Reading a minibinder interface on a BPSL0067 family protein

The target is a BPSL0067 family protein from Betaproteobacteria, or possibly one domain of it. Its binding site spans strands and neighbouring loops, and the binder is a helical protein of 83 residues.

Target sequence: MWKKGARVKGNNSIRPGTAIATFDSRGKYYGHAAIYINQTAAGINVYDQWNGMPLHYRPIFFKGHGYVSNDGDQFYVIE

Starting binder: DDEEFIEVLFRFEGDPGFVRRLEHFLEVFFFFISNEKKNAPDRKNFKNAVRFLRRLLERLQKSKNPAVRKIARRSMKRLEKLQ

Structure prediction before any mutation:
Amino acid sequence: MWKKGARVKGNNSIRPGTAIATFDSRGKYYGHAAIYINQTAAGINVYDQWNGMPLHYRPIFFKGHGYVSNDGDQFYVIE
Amino acid sequence: DDEEFIEVLFRFEGDPGFVRRLEHFLEVFFFFISNEKKNAPDRKNFKNAVRFLRRLLERLQKSKNPAVRKIARRSMKRLEKLQ
Repeated sequence: MWKKGARVKGNNSIRPGTAIATFDSRGKYYGHAAIYINQTAAGINVYDQWNGMPLHYRPIFFKGHGYVSNDGDQFYVIE
Repeated sequence: DDEEFIEVLFRFEGDPGFVRRLEHFLEVFFFFISNEKKNAPDRKNFKNAVRFLRRLLERLQKSKNPAVRKIARRSMKRLEKLQ
């Protein structure tokens, strides 16, 4: 069972390959999971997959719009 | 590329918590592979993901850490069942 860990944004201690995800208000996994690579001021660079799209490298920008999967502010380390 | 990413992962193999991070990495990656298998409109992405994971697991089977080797062997069996 995945537990909500540390927030990804601004956390430079996170190692490449760390599993990250979005979580609901109860701290349960809800939304999207990804593999952390690194981050910049603009967002988080990850490997992930979503329905109908191939597994690929992409940025998830901070203050992103729409679903939580597009907002880098919403991601936490999976514990 | 795949080899560069694998090398970056191994750079931190000695860190505290690597085993737990590896476990979560594999849980998420198998989740991705299963989704690629179900969405097989292009089997190329599934095959590429399987190839990457096999290469990673082969490297992990040679780790000095027995816990990492055990995880790698268990995960290789799981990967074979997906194919």

The target's strands contribute Gly17, Ala19, Ala33, Ile35, Tyr47 and Ile78, while its loops add Trp2, Arg15, Pro16, Tyr29, Gln49, Pro54 and Leu55. All structures and binding changes here come from a computational model, not from measurement. Each trial mutates the running best, initially the starting binder, and is compared with it.

Trial 1. In the binder's second helix, Val28 rests on target Trp2, Ala33 and Ile35, and Phe32 on target Ala33, Asp48, Gln49 and Leu55. What does V28Q/F32W do?

Prediction: The modelled interface deteriorates sharply, and no reliable pose emerges. A polar amide and a larger ring may both fit this largely nonpolar surface poorly.

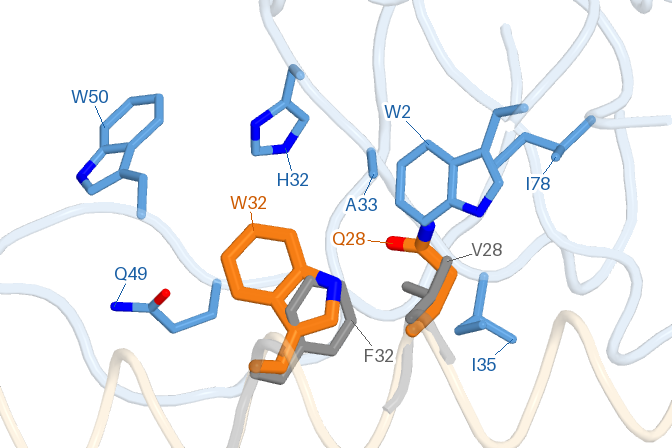
V28Q/F32W overlaid on the earlier pose near target Trp2, Ala33, Ile35 and Gln49, with old side chains gray, new ones orange and target residues blue. In every panel, a dashed line is a polar contact in that particular model; only those that persist from model to model count as bonds in the text.

Trial 2. Binder Phe5, in the first helix, touches target Tyr47, while binder Arg21, in the second, lies against target Arg15 despite their like charges. How does F5I/R21M fare?

Prediction: Binding is expected to suffer greatly, and the binder cannot be placed with confidence. Any relief of repulsion apparently fails to offset lost aromatic or arginine packing.

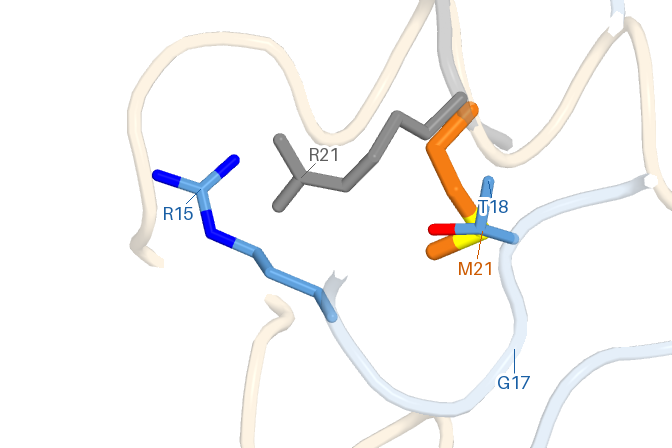
R21M beside target Arg15, Gly17 and Thr18.

Trial 3. In the first helix, binder Leu9 grazes target Pro16 and Gly17, and binder Phe12 covers target Arg15 and Pro16. What follows from L9Y/F12L?

Prediction: Predicted binding is reduced. Tyr9 now presses on Pro16 and Gly17, and Leu12 keeps the old partners, so the contacts alone do not explain the loss.

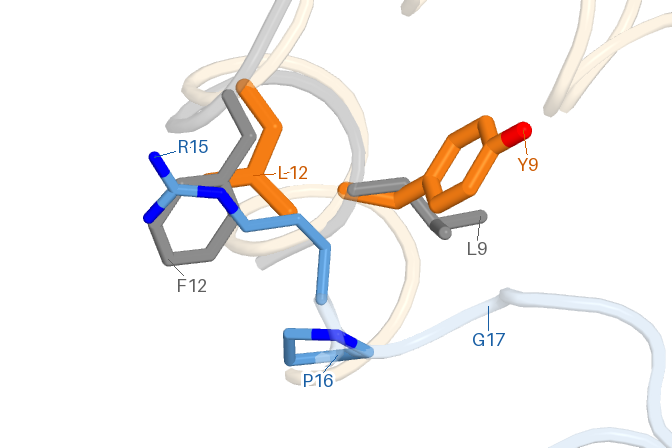
L9Y/F12L beside target Arg15, Pro16 and Gly17.

Trial 4. Binder Val28 sits against target Trp2, Ala33 and Ile35, and binder Asn45, in the third helix, meets target Pro54. What about V28R/N45W?

Prediction: The pair is predicted to impair binding severely, leaving no dependable pose. A long charged chain in valine's nonpolar niche is a plausible cause, though tryptophan's bulk may contribute.

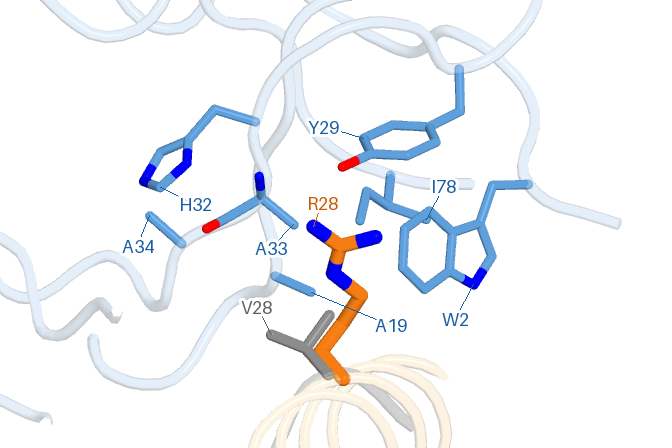
V28R overlaid on the earlier pose near target Trp2, Ala19, Ala33 and Ile78.

Trial 5. In the second helix, binder His24 leans on target Ile78 and Glu79, while binder Phe31 has no lasting contact. What does H24N/F31Y bring?

Prediction: The modelled interface improves, making this the running best. Asn24 hydrogen-bonds to the Ile78 backbone, Tyr31 touches target Trp2 and hydrogen-bonds to target Tyr29, and binder Val28 reaches target Ala19. Either mutation could help by anchoring this helix.

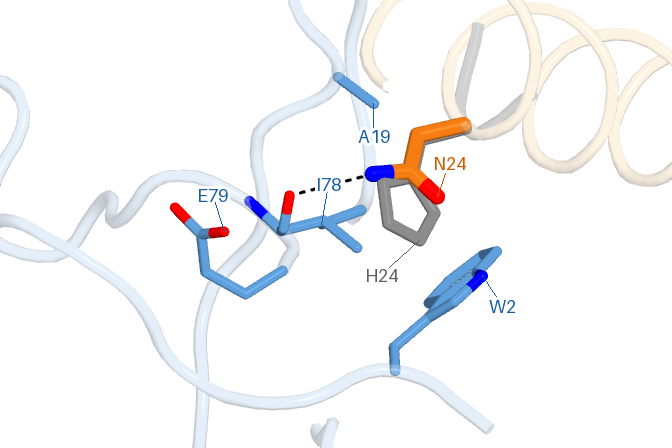
H24N beside target Trp2, Ala19, Ile78 and Glu79.

Trial 6. Binder Arg21 now contacts target Arg15 and Thr18, and binder Phe32 spreads over target Ala33, Ala34, Asp48, Gln49 and Leu55. How does R21M/F32S compare?

Prediction: Predicted binding is greatly reduced, and the pose becomes uncertain. Serine probably leaves the ring's space unfilled, although R21M may share the blame.

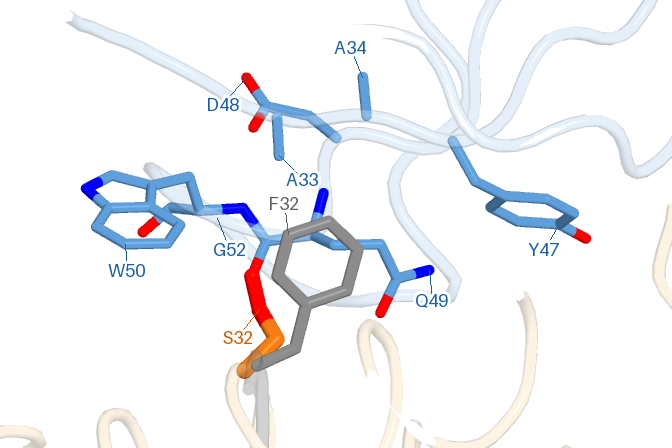
F32S beside target Ala33, Ala34, Asp48 and Gln49.

Trial 7. Binder Leu9 skims target Pro16 and Gly17, loop residue Asp15 forms a salt bridge with target Arg15, and binder Asn24 bonds to the target's Ile78 backbone. What happens with L9I/D15N/N24D?

Prediction: The modelled interface deteriorates badly, with no trustworthy pose. Asn15 lacks the charge for a salt bridge, and Asp24 cannot donate a side-chain hydrogen bond and may repel target Glu79. Either could matter.

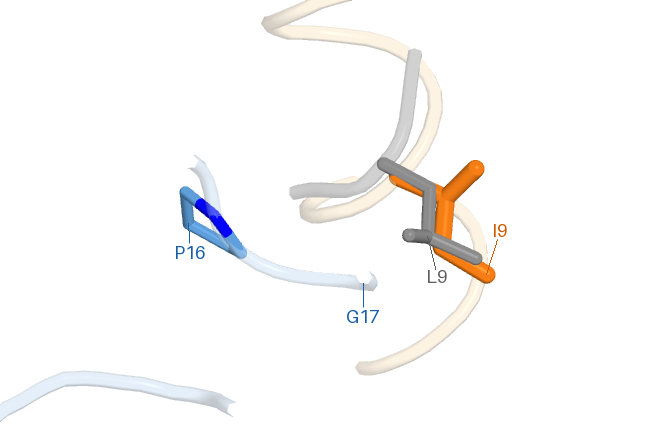
L9I overlaid on the earlier pose near target Pro16 and Gly17.

Trial 8. Binder Phe12 lies over target Arg15 and Pro16, and binder Asp15 pairs with that arginine. Does F12Y/D15E change anything?

Prediction: Predicted binding is improved, and both mutations join the running best. Tyr12 keeps the packing and Glu15 the salt bridge. The partners are the same, so a better fit from glutamate's longer reach is only a guess.

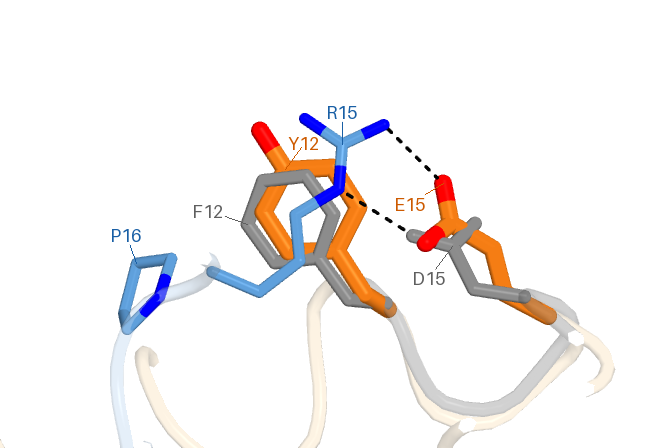
F12Y/D15E beside target Arg15 and Pro16.

Trial 9. Binder Phe5 rests on target Ile35 and Tyr47, while binder Glu36, in the second helix, touches and hydrogen-bonds to target Gln49. What comes of F5E/E36R?

Prediction: The pair is expected to hurt. Glu5 hydrogen-bonds to Tyr47 but no longer reaches Ile35, Arg36 finds no stable partner, and packing shifts around target Pro54 and Leu55. The new bond seemingly cannot repay the lost contacts.

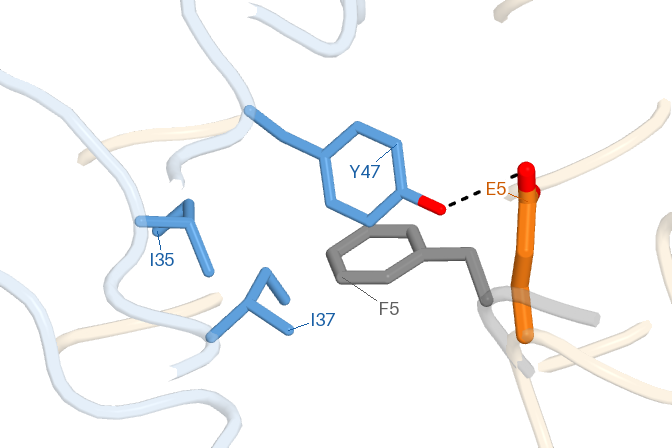
F5E beside target Ile35, Ile37 and Tyr47.

Trial 10. In the second helix, binder Arg20 brushes target Glu79, and binder Val28 nestles among target Trp2, Ala19, Ala33 and Ile35. What is the effect of R20L/V28I?

Prediction: Predicted binding is much reduced. Leu20 makes no lasting contact, and Ile28 trades the alanines for target Ile78. Binder Tyr31 loses target Trp2 and Tyr29, suggesting that even one extra carbon at position 28 may shift the helix.

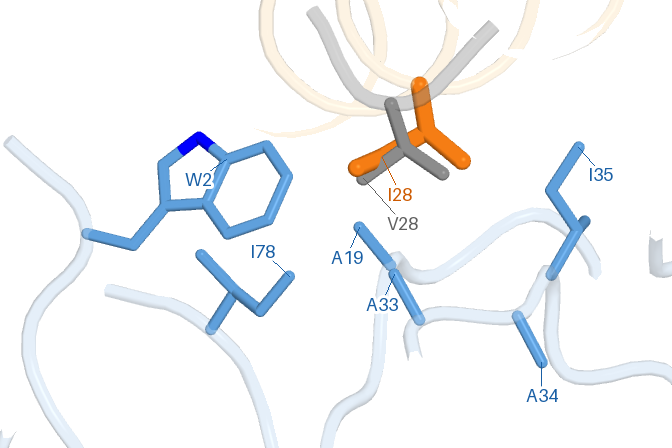
V28I among target Trp2, Ala19, Ala33, Ile35 and Ile78.

Trial 11. Binder Arg21 lies along target Arg15, Gly17 and Thr18, and binder Asn24 holds the target's Ile78 backbone. Where does R21K/N24F lead?

Prediction: The modelled interface deteriorates markedly. Lys21 hardly reaches Arg15, and Phe24 exchanges the hydrogen bond for packing on target Trp2, Ile78 and Glu79. Binder Val28 and Tyr31 lose contacts, perhaps crowded by the ring, and lysine may lack the flat end that lets arginines stack.

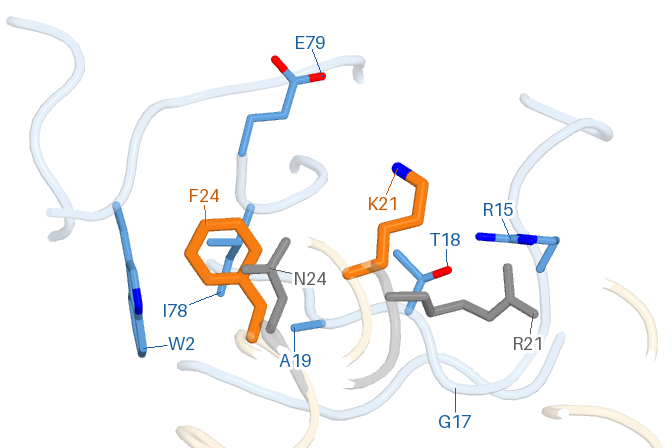
R21K/N24F near target Trp2, Arg15, Ile78 and Glu79.

Trial 12. Binder Leu9 touches target Gly17, binder Tyr12 covers target Arg15 and Pro16, and binder Phe32 fills the patch around target Ala33, Gln49 and Leu55. What does L9F/Y12N/F32Y do?

Prediction: Together they are predicted to impair binding heavily. Phe9 keeps Gly17, but Asn12 only grazes its partners. Tyr32 retains just Gln49, bonding to its backbone, so the hydroxyl may draw the ring out of its seat.

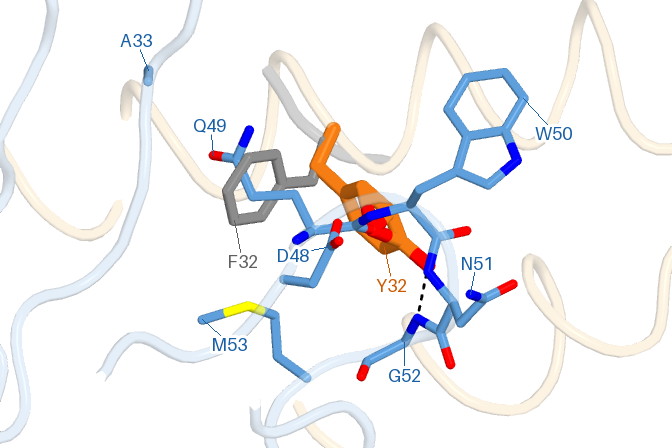
F32Y near target Ala33, Asp48, Gln49 and Trp50.

Trial 13. In the binder, Phe25 of the second helix contacts target Gly17 and Ile35, Glu36 bonds to target Gln49, and Asn45 meets target Pro54. How does F25L/E36L/N45L perform?

Prediction: The modelled interface improves greatly, giving a new running best. The leucines rest on Ile35, Gln49 and Pro54 respectively. Binder Phe29 and Phe32 gain target Ile35 as Val28 leaves it, and binder Asp1 makes a backbone hydrogen bond to target Tyr47. Closer nonpolar packing is a likely reason, though no single leucine can be credited.

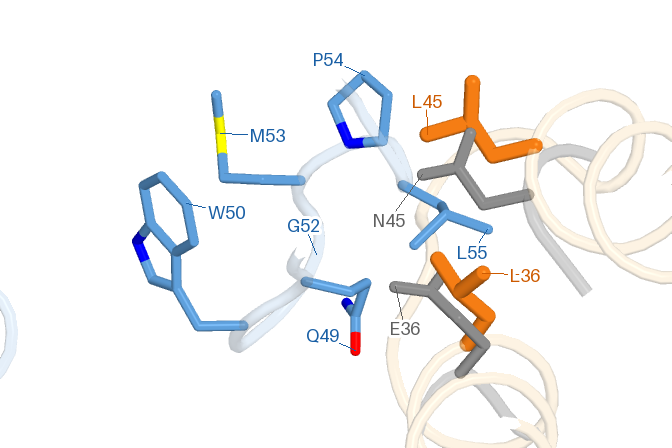
E36L/N45L near target Gln49, Pro54 and Leu55.

Trial 14. Binder Val19, in the second helix, and Arg74, in the fourth, have no regular contact with the target. Does V19A/R74K matter?

Prediction: The pair is expected to hurt. Neither new residue engages the target, yet binder Val28 loses target Ala19. Any effect is presumably indirect.

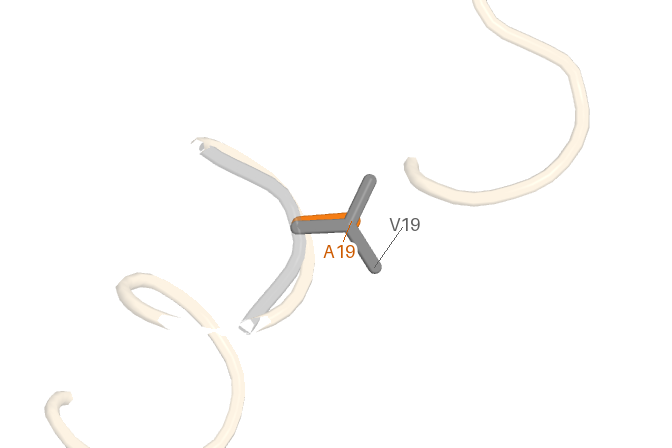
V19A, with no target residue near enough to draw.

Trial 15. Binder Arg21 touches target Arg15, while binder Tyr31 lies against target Trp2, Tyr29 and Ala33, hydrogen-bonding to Tyr29. What results from R21E/Y31M?

Prediction: Predicted binding is drastically reduced, with no credible pose. Glutamate might in principle attract Arg15, but losing the arginine's packing, the aromatic ring or both appears to count for more.

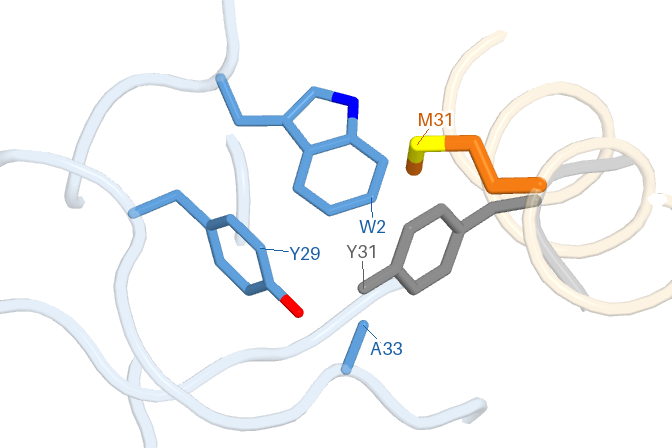
Y31M overlaid on the earlier pose near target Trp2, Tyr29 and Ala33.

Trial 16. In the binder, Leu9 skims target Pro16 and Gly17, Leu36 touches target Gln49, and third-helix Phe52 meets target Tyr47 and Leu55. What about L9D/L36K/F52Y?

Prediction: The modelled interface deteriorates steeply. None of the new side chains holds a contact, and binder Asp1 and Phe5 also lose partners. Added polarity at these nonpolar positions probably unsettles the packing.

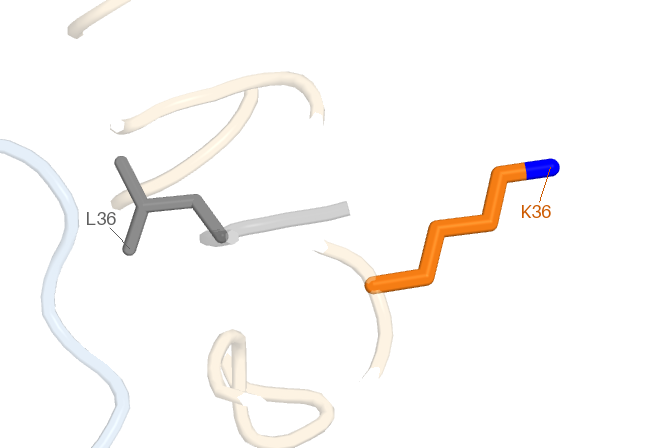
L36K with the old binder overlaid on the new pose and no target residue near enough to draw.

Trial 17. Binder Arg11, in the first helix, has no lasting contact, and binder Tyr31 touches target Trp2 and Ala33 and bonds to target Tyr29. What does R11Q/Y31F change?

Prediction: Predicted binding is essentially unchanged, so the running best stands. Gln11 stays unengaged, and Phe31 keeps Trp2 and Ala33 but loses Tyr29. The ring seems to matter more than its hydroxyl.

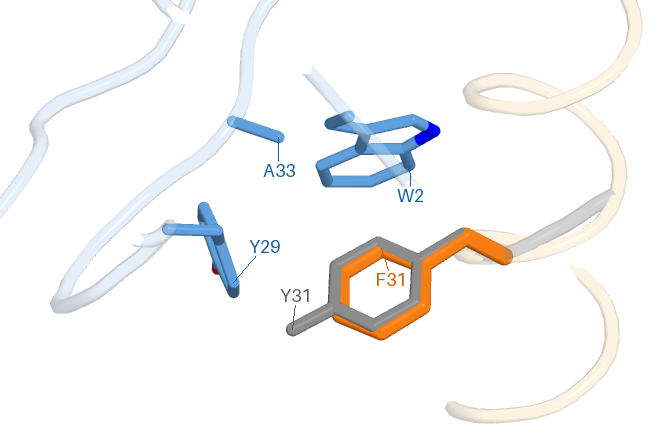
Y31F beside target Trp2, Tyr29 and Ala33.

The best design overall comes from trial 13 and carries F12Y/D15E/H24N/F25L/F31Y/E36L/N45L. Its modelled interface is confident, and its predicted binding far exceeds the starting binder's.

Final binder: DDEEFIEVLFRYEGEPGFVRRLENLLEVFFYFISNLKKNAPDRKLFKNAVRFLRRLLERLQKSKNPAVRKIARRSMKRLEKLQ

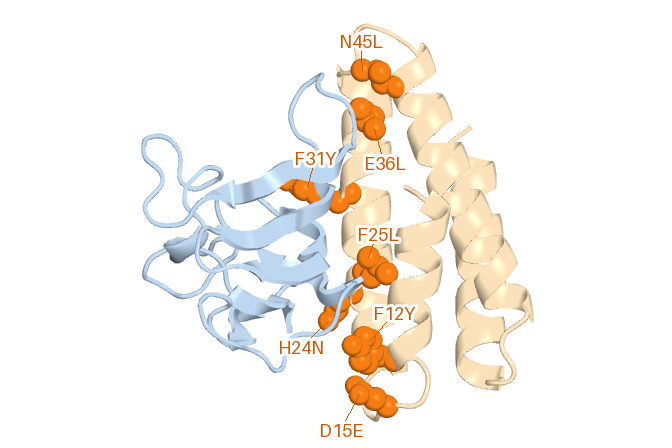
The final complex, with the target pale blue, the binder pale orange and mutated side chains as orange spheres.

Because mutations always came in groups, lessons about single positions are inferences. The predictions favor a nonpolar core on the binder's second helix: a small Val28 against target Trp2, Ala19 and Ala33, Phe32 between target Ala33 and Leu55, and an aromatic ring at 31 beside target Trp2. They also favor leucines at binder positions 25, 36 and 45, and phenylalanines at 5 and 52 against target Tyr47.

At the edges, the favored binder meets target Arg15 with an aromatic residue at 12, an acid at 15 and arginine at 21, and offers Asn24 to the target's Ile78 backbone. The predictions argue against enlarging binder position 28, replacing Phe32 or Arg21, giving up the ring at 12, or putting charges at 5, 9 and 36.